An arginine projects from a helix of the target, 50S ribosomal protein L29 from Planctomycetota, toward the heavy chain of an antibody Fv. Every structure and outcome here is computed by a model, and none has been tested experimentally.

Target sequence: MTELLTAEAYEQTKEKLRDLEVRLAEIEKRTDLVPRHLANVRRSYKMMMRQYLEETKLYEAKQLKQNR

Starting antibody: VH: QVQLVQSGAEMKKPGASVKVSCKASGYIFTLHNIHWVRQAPGQGLEWMGWINPYSGKTNYAQKFQDWVTMTRDTSINTAYMELRLRSDDTAVYYCARVQILDPSFVLADWGQGTLVTVSS VL: DIQMTQSPSFLSASVGDRVTITCRASQGILKFLAWYQQKPGKAPKLLIYAADKLQRGVPSRFGGSGSGTEFTLTISSLQPEDFATYYCQQVLIEPYTFGPGTKVEIK

The two are predicted to dock like this:
Amino acid sequence: MTELLTAEAYEQTKEKLRDLEVRLAEIEKRTDLVPRHLANVRRSYKMMMRQYLEETKLYEAKQLKQNR
Amino acid sequence: QVQLVQSGAEMKKPGASVKVSCKASGYIFTLHNIHWVRQAPGQGLEWMGWINPYSGKTNYAQKFQDWVTMTRDTSINTAYMELRLRSDDTAVYYCARVQILDPSFVLADWGQGTLVTVSS
Amino acid sequence: DIQMTQSPSFLSASVGDRVTITCRASQGILKFLAWYQQKPGKAPKLLIYAADKLQRGVPSRFGGSGSGTEFTLTISSLQPEDFATYYCQQVLIEPYTFGPGTKVEIK
């Protein structure tokens, strides 16, 4: 059973997504990271972003159906 | 291996400010947000906010918005929490590091805590 | 803000007992829930993240479950070193609120 975000959680999740994207872009520009460490950090960030993106898309789909 | 070592206990009067330090070692300081959490004597944990040590960006719980300032010095891997004190701010103040390698913002590594006592 | 509650507030159990602690959120938080153990005079220690994932170095007798608004922490066979207070924390919506704690005493 999939639970949907509340309106407040949805807005904060969108803000978190944007912040993660900005931070990942900053991390990608770093020259002081060992390649293996960077790969692990990238993987963790992408996993979080995917989860947030899936939840926000589910919320948006429900809202579009309701708002017709 | 990861350590967060905080400054020592402080005794202050209402209206004064306190600046607690949190020195990090054993990891890349700028990759992990630092959160501050407090605990009044005999009470539970209260989340105060976080700082991104790379950018310096902060986000505070609204309760603390006009009272707390979180900063860092990346040259010495140290985060700071400065609080303008009121009589009910006696607590142990903890810094904690986010575990970035998991899909959540959980606090995996904690400092030892700093007791701040506010008395008139 | 999301309010977190815990039950029971206090429990006393014997070594070897199965202990269950419940945490409830005032609105759905999916699996964005962590559990912490705190012993007197010490900083909290992370036990469980993402509601049901065991942190590295934590004994396998600890387990978590739940999603949405109701979560449990289980200690399958209570040990003397498990005397502590246990806190849940939601990490979906800032402020990242903690539960009020459950104090576990060993008989």
């Amino acid at each position: 059973m999939t639970e949907l975000l509340t309106a407040e959680a949805y807005e904060q999740t969108k803000e978190k997504l944007r912040d993660l994207e900005v931070r990942l872009a900053e991390i990608e520009k770093r020259t002081d990271l060992v390649p293996r460490h960077l790969a692990n950090v990238r993987r963790s960030y992408k996993m979080m972003m995917r989860q947030y993106l899936e939840e926000t898309k589910l919320y948006e789909a429900k809202q579009l159906k309701q708002n017709r | 291996q990861v350590q967060l070592v905080q400054s020592g206990a402080e005794m202050k009067k209402p209206g004064a400010s306190v600046k607690v330090s949190c020195k990090a070692s054993g990891y890349i300081f700028t990759l992990h947000n630092i959160h501050w959490v407090r605990q009044a004597p005999g009470q539970g944990l209260e989340w105060m906010g976080w700082i991104n040590p790379y950018s310096g960006k902060t986000n505070y719980a609204q309760k603390f918005q006009d009272w707390v300032t979180m900063t860092r010095d990346t040259s010495i891997n140290t985060a700071y929490m400065e609080l303008r004190l009121r009589s009910d701010d006696t607590a142990v103040y903890y810094c904690a590091r986010v575990q970035i390698l998991d899909p959540s913002f959980v606090l995996a590594d904690w400092g030892q805590g700093t007791l701040v006592t506010v008395s008139s | 803000d999301i309010q977190m509650t815990q039950s029971p507030s206090f429990l006393s159990a014997s070594v070897g007992d199965r202990v269950t602690i419940t945490c409830r959120a005032s609105q759905g938080i999916l699996k964005f829930l962590a559990w912490y153990q705190q012993k007197p005079g010490k900083a909290p220690k992370l036990l469980i993240y993402a509601a049901d994932k065991l942190q590295r170095g934590v004994p396998s007798r600890f387990g978590g479950s739940g999603s949405g608004t109701e979560f449990t922490l289980t200690i399958s066979s209570l040990q003397p070193e498990d005397f502590a207070t246990y806190y849940c924390q939601q990490v979906l919506i800032e402020p990242y609120t903690f539960g009020p704690g459950t104090k576990v005493e060993i008989k």

That arginine, Arg23, hydrogen-bonds with heavy-chain Asn33 and the backbone of heavy-chain Leu31. The light chain meets the target around Ala9, Lys16 and Tyr52. Numbering runs sequentially along each chain, not by an antibody scheme, and residues without a chain label are the target's. Each round alters the running best, initially the starting antibody, and is compared with it.

## Round 1

What happens when heavy-chain p.Tyr54Glu is combined with light-chain p.Ile93Val?

Prediction: Affinity increases, and both changes enter the running best. In CDR-H2, the tyrosine lay against Glu26, whereas the glutamate finds no stable partner. In CDR-L3, the smaller valine keeps isoleucine's contacts with Glu8 and Ala9. These contacts do not explain the gain, and neither change can be credited alone.

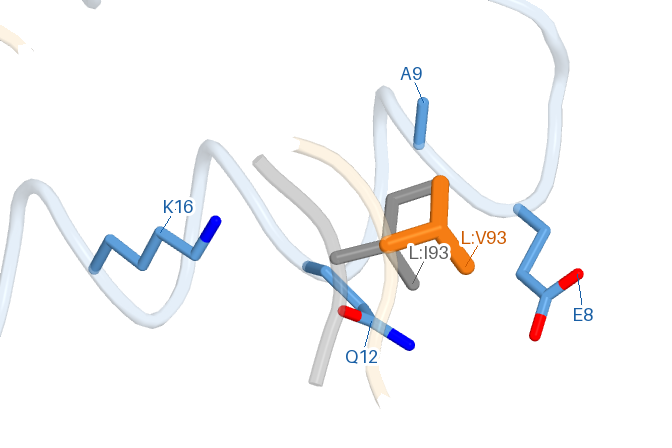
Light-chain p.Ile93Val near Glu8 and Ala9, with the old side chain gray, the new one orange and target residues blue. These views use one predicted model apiece and draw its polar contacts as dashes; the description keeps to bonds found in a majority of the models.

## Round 2

How does light-chain p.Phe32Arg, in CDR-L1, affect binding?

Prediction: It is expected to enhance affinity and is kept. Phenylalanine rested against Tyr52, while arginine forms a salt bridge with Glu55. Heavy-chain Ile100 also gains contact with Met48. A long, positive side chain probably suits this spot because it can reach the nearby carboxylate.

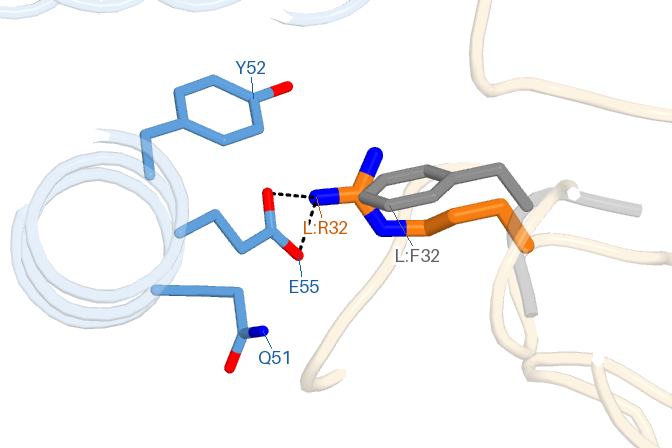
Light-chain p.Phe32Arg with Gln51, Tyr52 and Glu55.

## Round 3

What follows from heavy-chain p.Asp102Leu plus light-chain p.Val93Gly?

Prediction: Affinity falls sharply, and both are discarded. The CDR-H3 leucine adds Met48 to aspartate's contact with Met47. The glycine loses valine's hold on Glu8 and Ala9 and only grazes Gln12 and Lys16. Lost packing and a more flexible loop could explain the fall, though the leucine may also contribute.

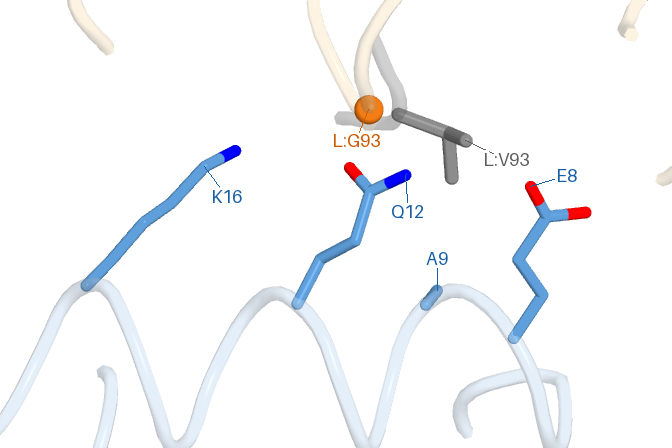
Light-chain p.Val93Gly with Glu8, Ala9, Gln12 and Lys16.

## Round 4

What does light-chain p.Leu92Gln do in CDR-L3?

Prediction: Affinity rises, and the change joins the running best. Like leucine, glutamine touches Ala9 and hydrogen-bonds to Lys16 through the backbone. The new contacts lie elsewhere: light-chain Leu30 meets Glu55, and light-chain Arg32 meets Tyr52. The polar side chain may help indirectly, by letting neighbouring CDR-L1 settle against the target.

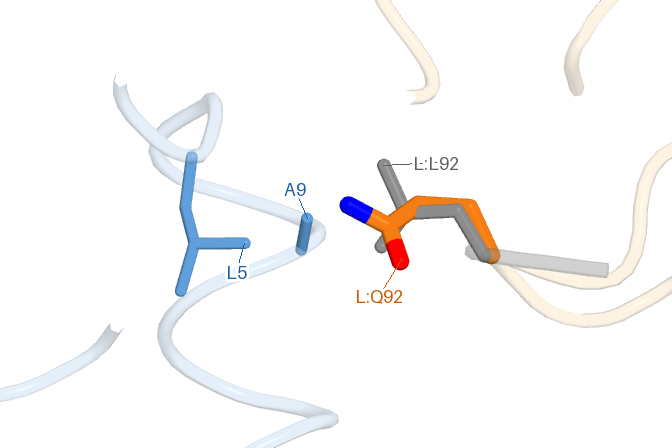
Light-chain p.Leu92Gln beside Leu5 and Ala9.

## Round 5

Does heavy-chain p.Ile28Thr, in CDR-H1, make a difference?

Prediction: Affinity is about the same, so isoleucine stays. Its packing and backbone hydrogen bond with His37 give way to threonine's contact with Leu33. Heavy-chain Leu31 also reaches Leu33, and heavy-chain Thr30 hydrogen-bonds to Arg30. The gains and losses seem to balance.

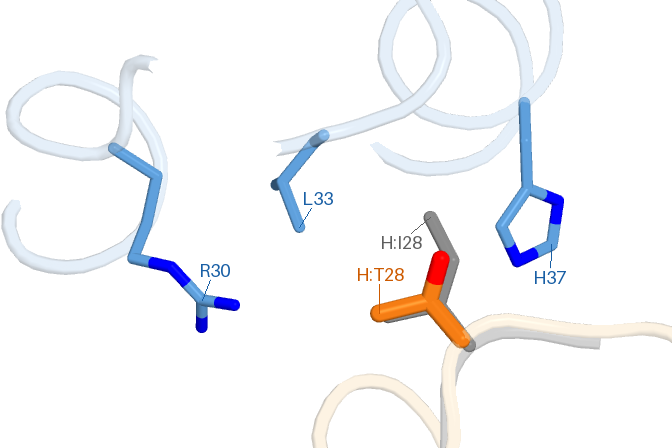
Heavy-chain p.Ile28Thr with Arg30, Leu33 and His37.

## Round 6

How do heavy-chain p.Asn33Asp and p.Asn52Ser fare together?

Prediction: Affinity hardly moves, and neither is kept. Aspartate turns the hydrogen bond with Arg23 into a salt bridge, while serine, like the asparagine it replaces, only brushes Arg23. CDR-H1 loses backbone hydrogen bonds to Arg23 and His37, which may offset the charge pairing and new contacts with Leu33 and Glu8.

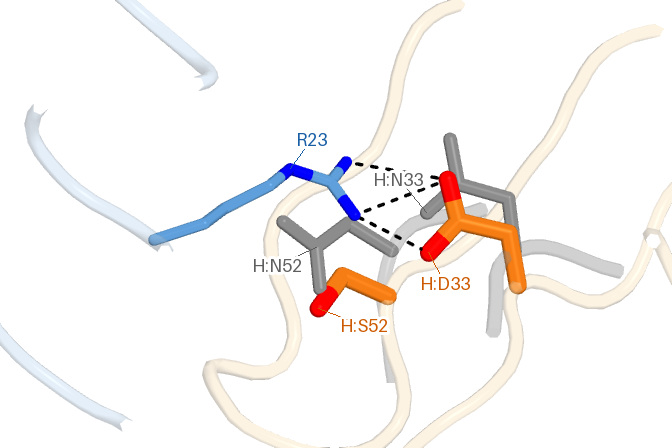
Heavy-chain p.Asn33Asp and p.Asn52Ser around Arg23.

## Round 7

What is the effect of heavy-chain p.Lys57Arg, in CDR-H2?

Prediction: Affinity holds steady, and lysine remains. Either positive side chain forms a salt bridge with Asp19, so they appear interchangeable. Heavy-chain Thr30 loses its backbone hydrogen bond to Arg23 at no evident cost.

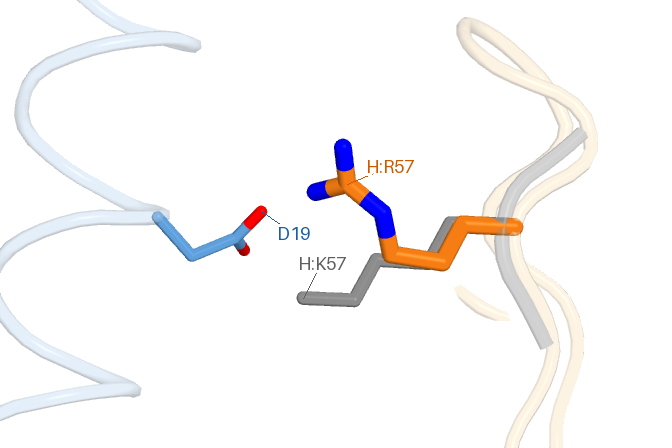
Heavy-chain p.Lys57Arg facing Asp19.

## Round 8

What comes of heavy-chain p.Tyr27Phe, p.Leu31Arg and p.Phe105Leu with light-chain p.Tyr96Trp?

Prediction: The set is expected to reduce affinity greatly and is dropped. Heavy-chain Arg31 gives up leucine's packing with Ile27 and Val41 and its backbone bonds to Arg23 and Tyr45. Heavy-chain Phe27 loses His37, light-chain Trp96 loses tyrosine's hydrogen bond to Lys16, and heavy-chain position 105 remains marginal. Placing a positive charge by a hydrophobic patch near Arg23 is a plausible cause, but no change is isolated.

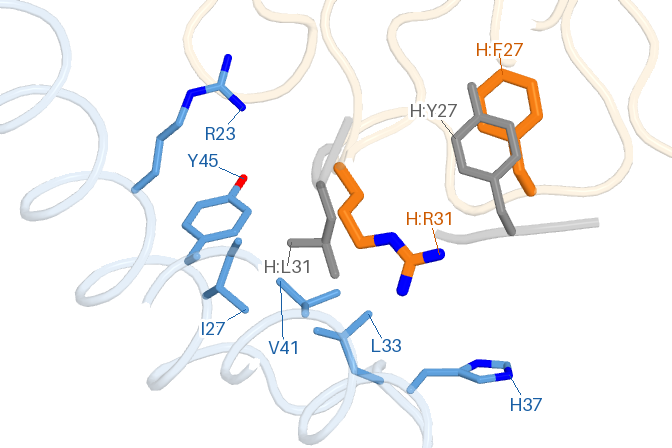
Heavy-chain p.Leu31Arg and p.Tyr27Phe with Arg23, Ile27, His37, Val41 and Tyr45.

## Round 9

Where do light-chain p.Glu94Met and p.Tyr96Val, both in CDR-L3, lead?

Prediction: Affinity decreases steeply, leaving the running best as it was. Methionine preserves the backbone hydrogen bond to Gln12 and adds packing there, but valine cannot replace tyrosine's bond to Lys16. CDR-H1 also loses contacts with His37, Val41 and Tyr45. As round 8 also removed this tyrosine, its loss is the likelier cause.

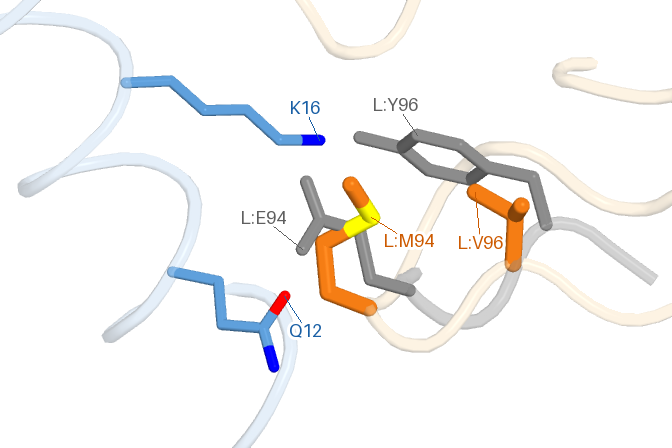
Light-chain p.Glu94Met and p.Tyr96Val near Gln12 and Lys16.

## Round 10

What does heavy-chain p.Asp102Asn do in CDR-H3?

Prediction: Affinity is essentially unchanged, and aspartate is retained. The similarly shaped residues both lie against Met47, suggesting that the negative charge matters little here.

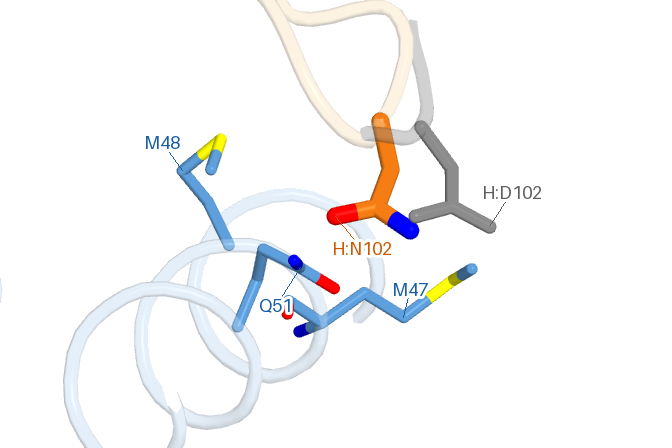
Heavy-chain p.Asp102Asn with Met47, Met48 and Gln51.

## Round 11

How does light-chain p.Glu94Thr perform?

Prediction: Affinity stays level, so the change is set aside. Threonine keeps the backbone bond to Gln12 and adds a side-chain hydrogen bond. Losses elsewhere may cancel this: heavy-chain Lys57 parts from Asp19, and heavy-chain Thr30 from Arg23.

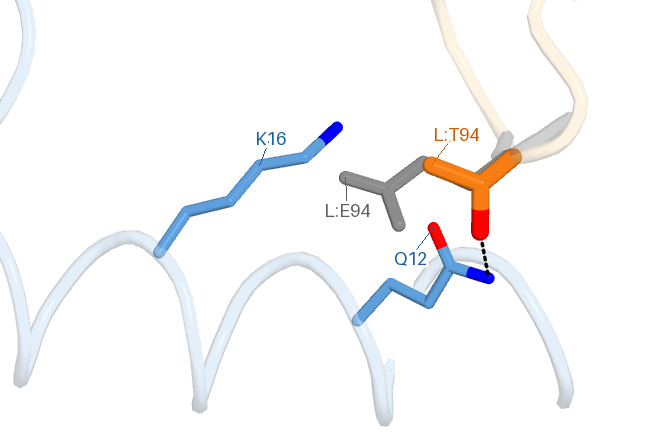
Light-chain p.Glu94Thr beside Gln12 and Lys16.

## Round 12

What happens with heavy-chain p.Tyr27Glu, in CDR-H1?

Prediction: Affinity is much as before, and tyrosine stays. Glutamate scarcely reaches His37, where the ring rested, and heavy-chain Ile28 loses its backbone bond to that histidine. These contacts appear dispensable.

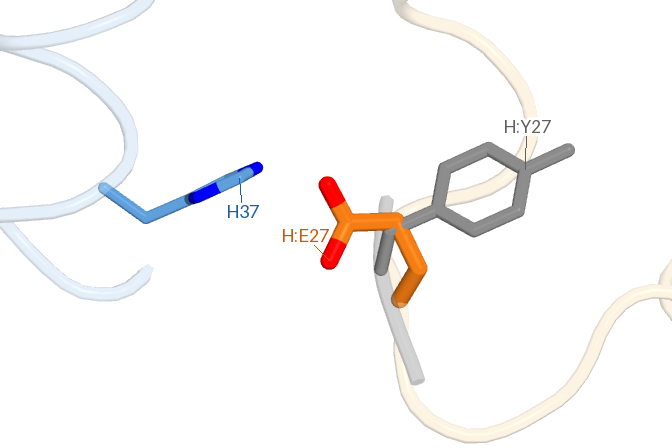
Heavy-chain p.Tyr27Glu next to His37.

## Round 13

How does the design respond to heavy-chain p.Phe105Arg, in CDR-H3?

Prediction: Affinity falls a long way, and the change is rejected. Phenylalanine only skimmed Met48 and Tyr52, yet with arginine the model cannot place the antibody reliably, so the new contacts are unknown. The ring may support the loop's shape, or a charge may be poorly tolerated here.

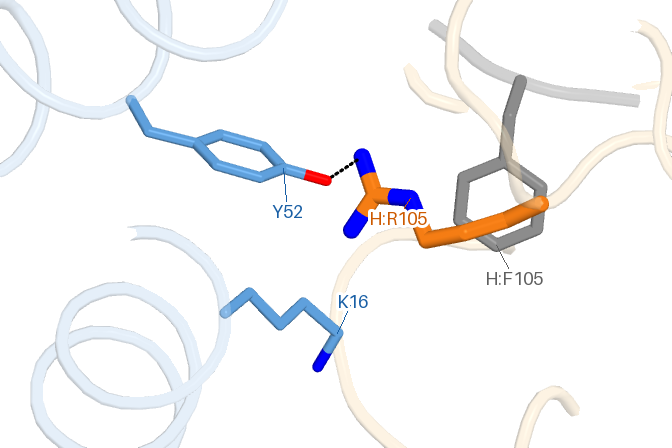
Heavy-chain p.Phe105Arg with Lys16 and Tyr52.

## Round 14

What results from heavy-chain p.Ile28Thr, p.Asn33Asp and p.Pro103Leu with light-chain p.Glu94Asn?

Prediction: The combination is expected to help and becomes the running best. Heavy-chain Thr28 touches Leu33 and hydrogen-bonds to His37, heavy-chain Asp33 forms a salt bridge with Arg23, and heavy-chain Leu103 adds Met47 to proline's contact with Gln51. Light-chain Asn94 keeps the backbone bond to Gln12. Heavy-chain Leu31 shifts from Ile27 and Arg23 toward Leu33 and His37. The first two changes brought no gain in rounds 5 and 6, so the benefit may come from the others or from the combination.

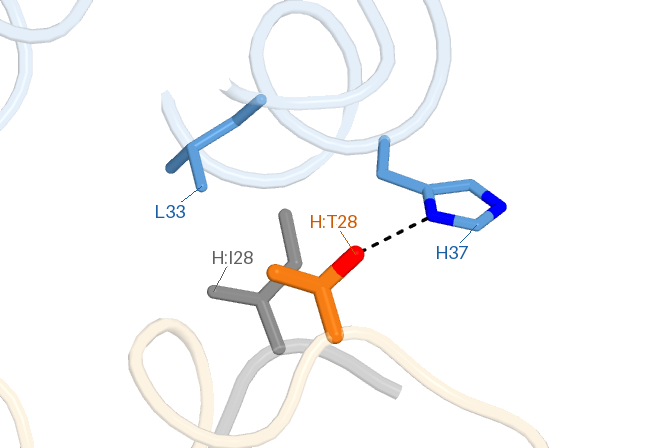
Heavy-chain p.Ile28Thr with Leu33 and His37.

## Round 15

How do heavy-chain p.Thr28Ser, p.Leu31Asp and p.Lys57Tyr fare alongside light-chain p.Asn94Tyr?

Prediction: They are expected to hurt, and none is carried forward. Heavy-chain Asp31 abandons leucine's packing against Leu33, His37, Leu38 and Val41, and heavy-chain Tyr57 forfeits the Asp19 salt bridge. Heavy-chain Ser28 touches His37 but loses the hydrogen bond and Leu33. Light-chain Tyr94 adds packing with Gln12 and Lys16, evidently too little to compensate. As in round 8, a charge replacing the leucine is suspect, though unproven.

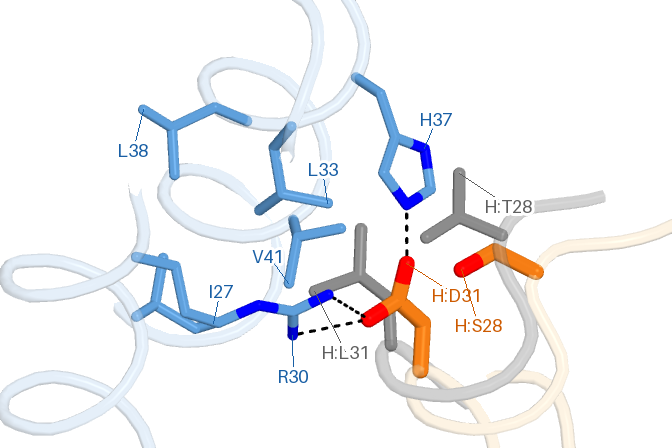
Heavy-chain p.Leu31Asp and p.Thr28Ser with Leu33, His37, Leu38 and Val41.

## Round 16

What is the net effect of heavy-chain p.Thr30Glu, p.Ser55Val and p.Lys57Arg with light-chain p.Asn94Leu?

Prediction: Affinity shows no clear shift, and the running best stands. Heavy-chain Glu30 pairs with Arg30 and heavy-chain Val55 meets Glu26, where their predecessors made only glancing contact. Heavy-chain Arg57 bridges Glu26 as well as Asp19, and light-chain Leu94 keeps the backbone bond to Gln12. Repulsion may cancel the gains, since heavy-chain Arg57 approaches Arg23 and heavy-chain Glu54 approaches Glu26.

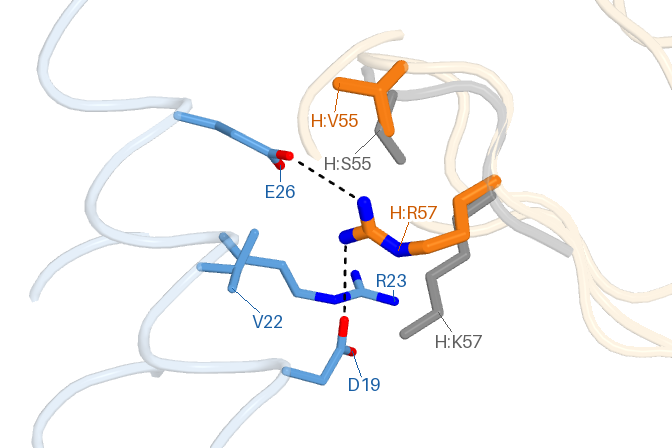
Heavy-chain p.Lys57Arg and p.Ser55Val with Asp19, Arg23 and Glu26.

## Round 17

Does heavy-chain p.Ile100Leu, in CDR-H3, alter binding?

Prediction: Affinity is comparable, so isoleucine remains. Leucine retains Ser44 and Tyr45 and adds Met48, while light-chain Leu30 loses Glu55. Either branched hydrophobic side chain seems to fit.

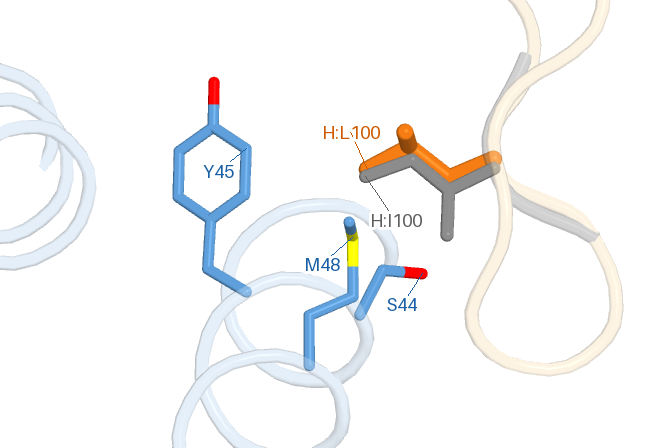
Heavy-chain p.Ile100Leu with Ser44, Tyr45 and Met48.

## Round 18

What does heavy-chain p.Leu103Val bring?

Prediction: Affinity barely differs, and leucine is kept. The shorter valine holds Gln51 but loses Met47, while light-chain Gly68 gains a backbone hydrogen bond to Glu3. Reaching Met47 from here appears optional.

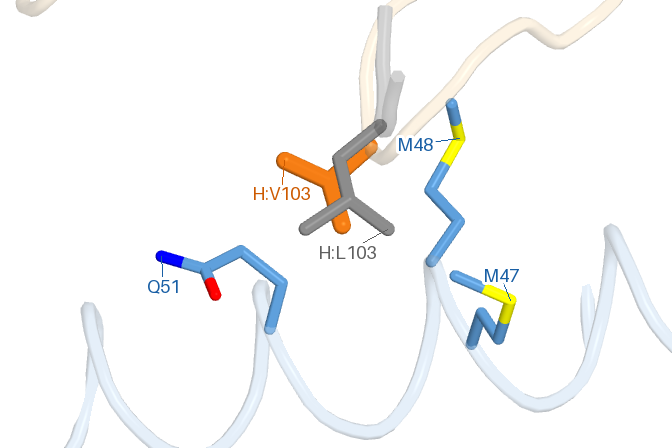
Heavy-chain p.Leu103Val with Met47, Met48 and Gln51.

## What the target wants

The best design overall comes from round 14, with a confidently modelled interface and predicted affinity far above the start.

Final antibody: VH: QVQLVQSGAEMKKPGASVKVSCKASGYTFTLHDIHWVRQAPGQGLEWMGWINPESGKTNYAQKFQDWVTMTRDTSINTAYMELRLRSDDTAVYYCARVQILDLSFVLADWGQGTLVTVSS VL: DIQMTQSPSFLSASVGDRVTITCRASQGILKRLAWYQQKPGKAPKLLIYAADKLQRGVPSRFGGSGSGTEFTLTISSLQPEDFATYYCQQVQVNPYTFGPGTKVEIK

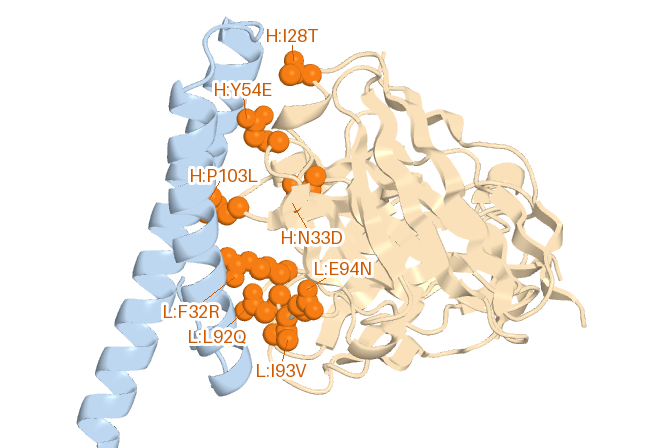
The whole final complex, with the target pale blue, the antibody pale orange and side chains that differ from the start as orange spheres.

The predictions favor complementary charges. The clearest case is light-chain Arg32 opposite Glu55. In the final model, heavy-chain Asp33 also pairs with Arg23, heavy-chain Glu54 with Arg30, and heavy-chain Lys57 with Asp19, where arginine serves equally well.

They also favor hydrophobic side chains at heavy-chain position 31, against Leu33, Leu38 and Val41, and at heavy-chain positions 100 and 103, along the helix from Ser44 to Gln51. In light-chain CDR-L3, the preferred pattern is Gln92 and Val93 against Ala9, with Tyr96 hydrogen-bonded to Lys16. Light-chain position 94 bonds to Gln12 through its backbone and accepts varied side chains.

The predictions argue against replacing heavy-chain Phe105 with arginine, despite its slight contact. Less certainly, because these changes came with others, they disfavor a charge at heavy-chain position 31, glycine at light-chain position 93 and loss of light-chain Tyr96. Extra salt bridges offer no expected gain when they also bring like charges together around Arg23 and Glu26.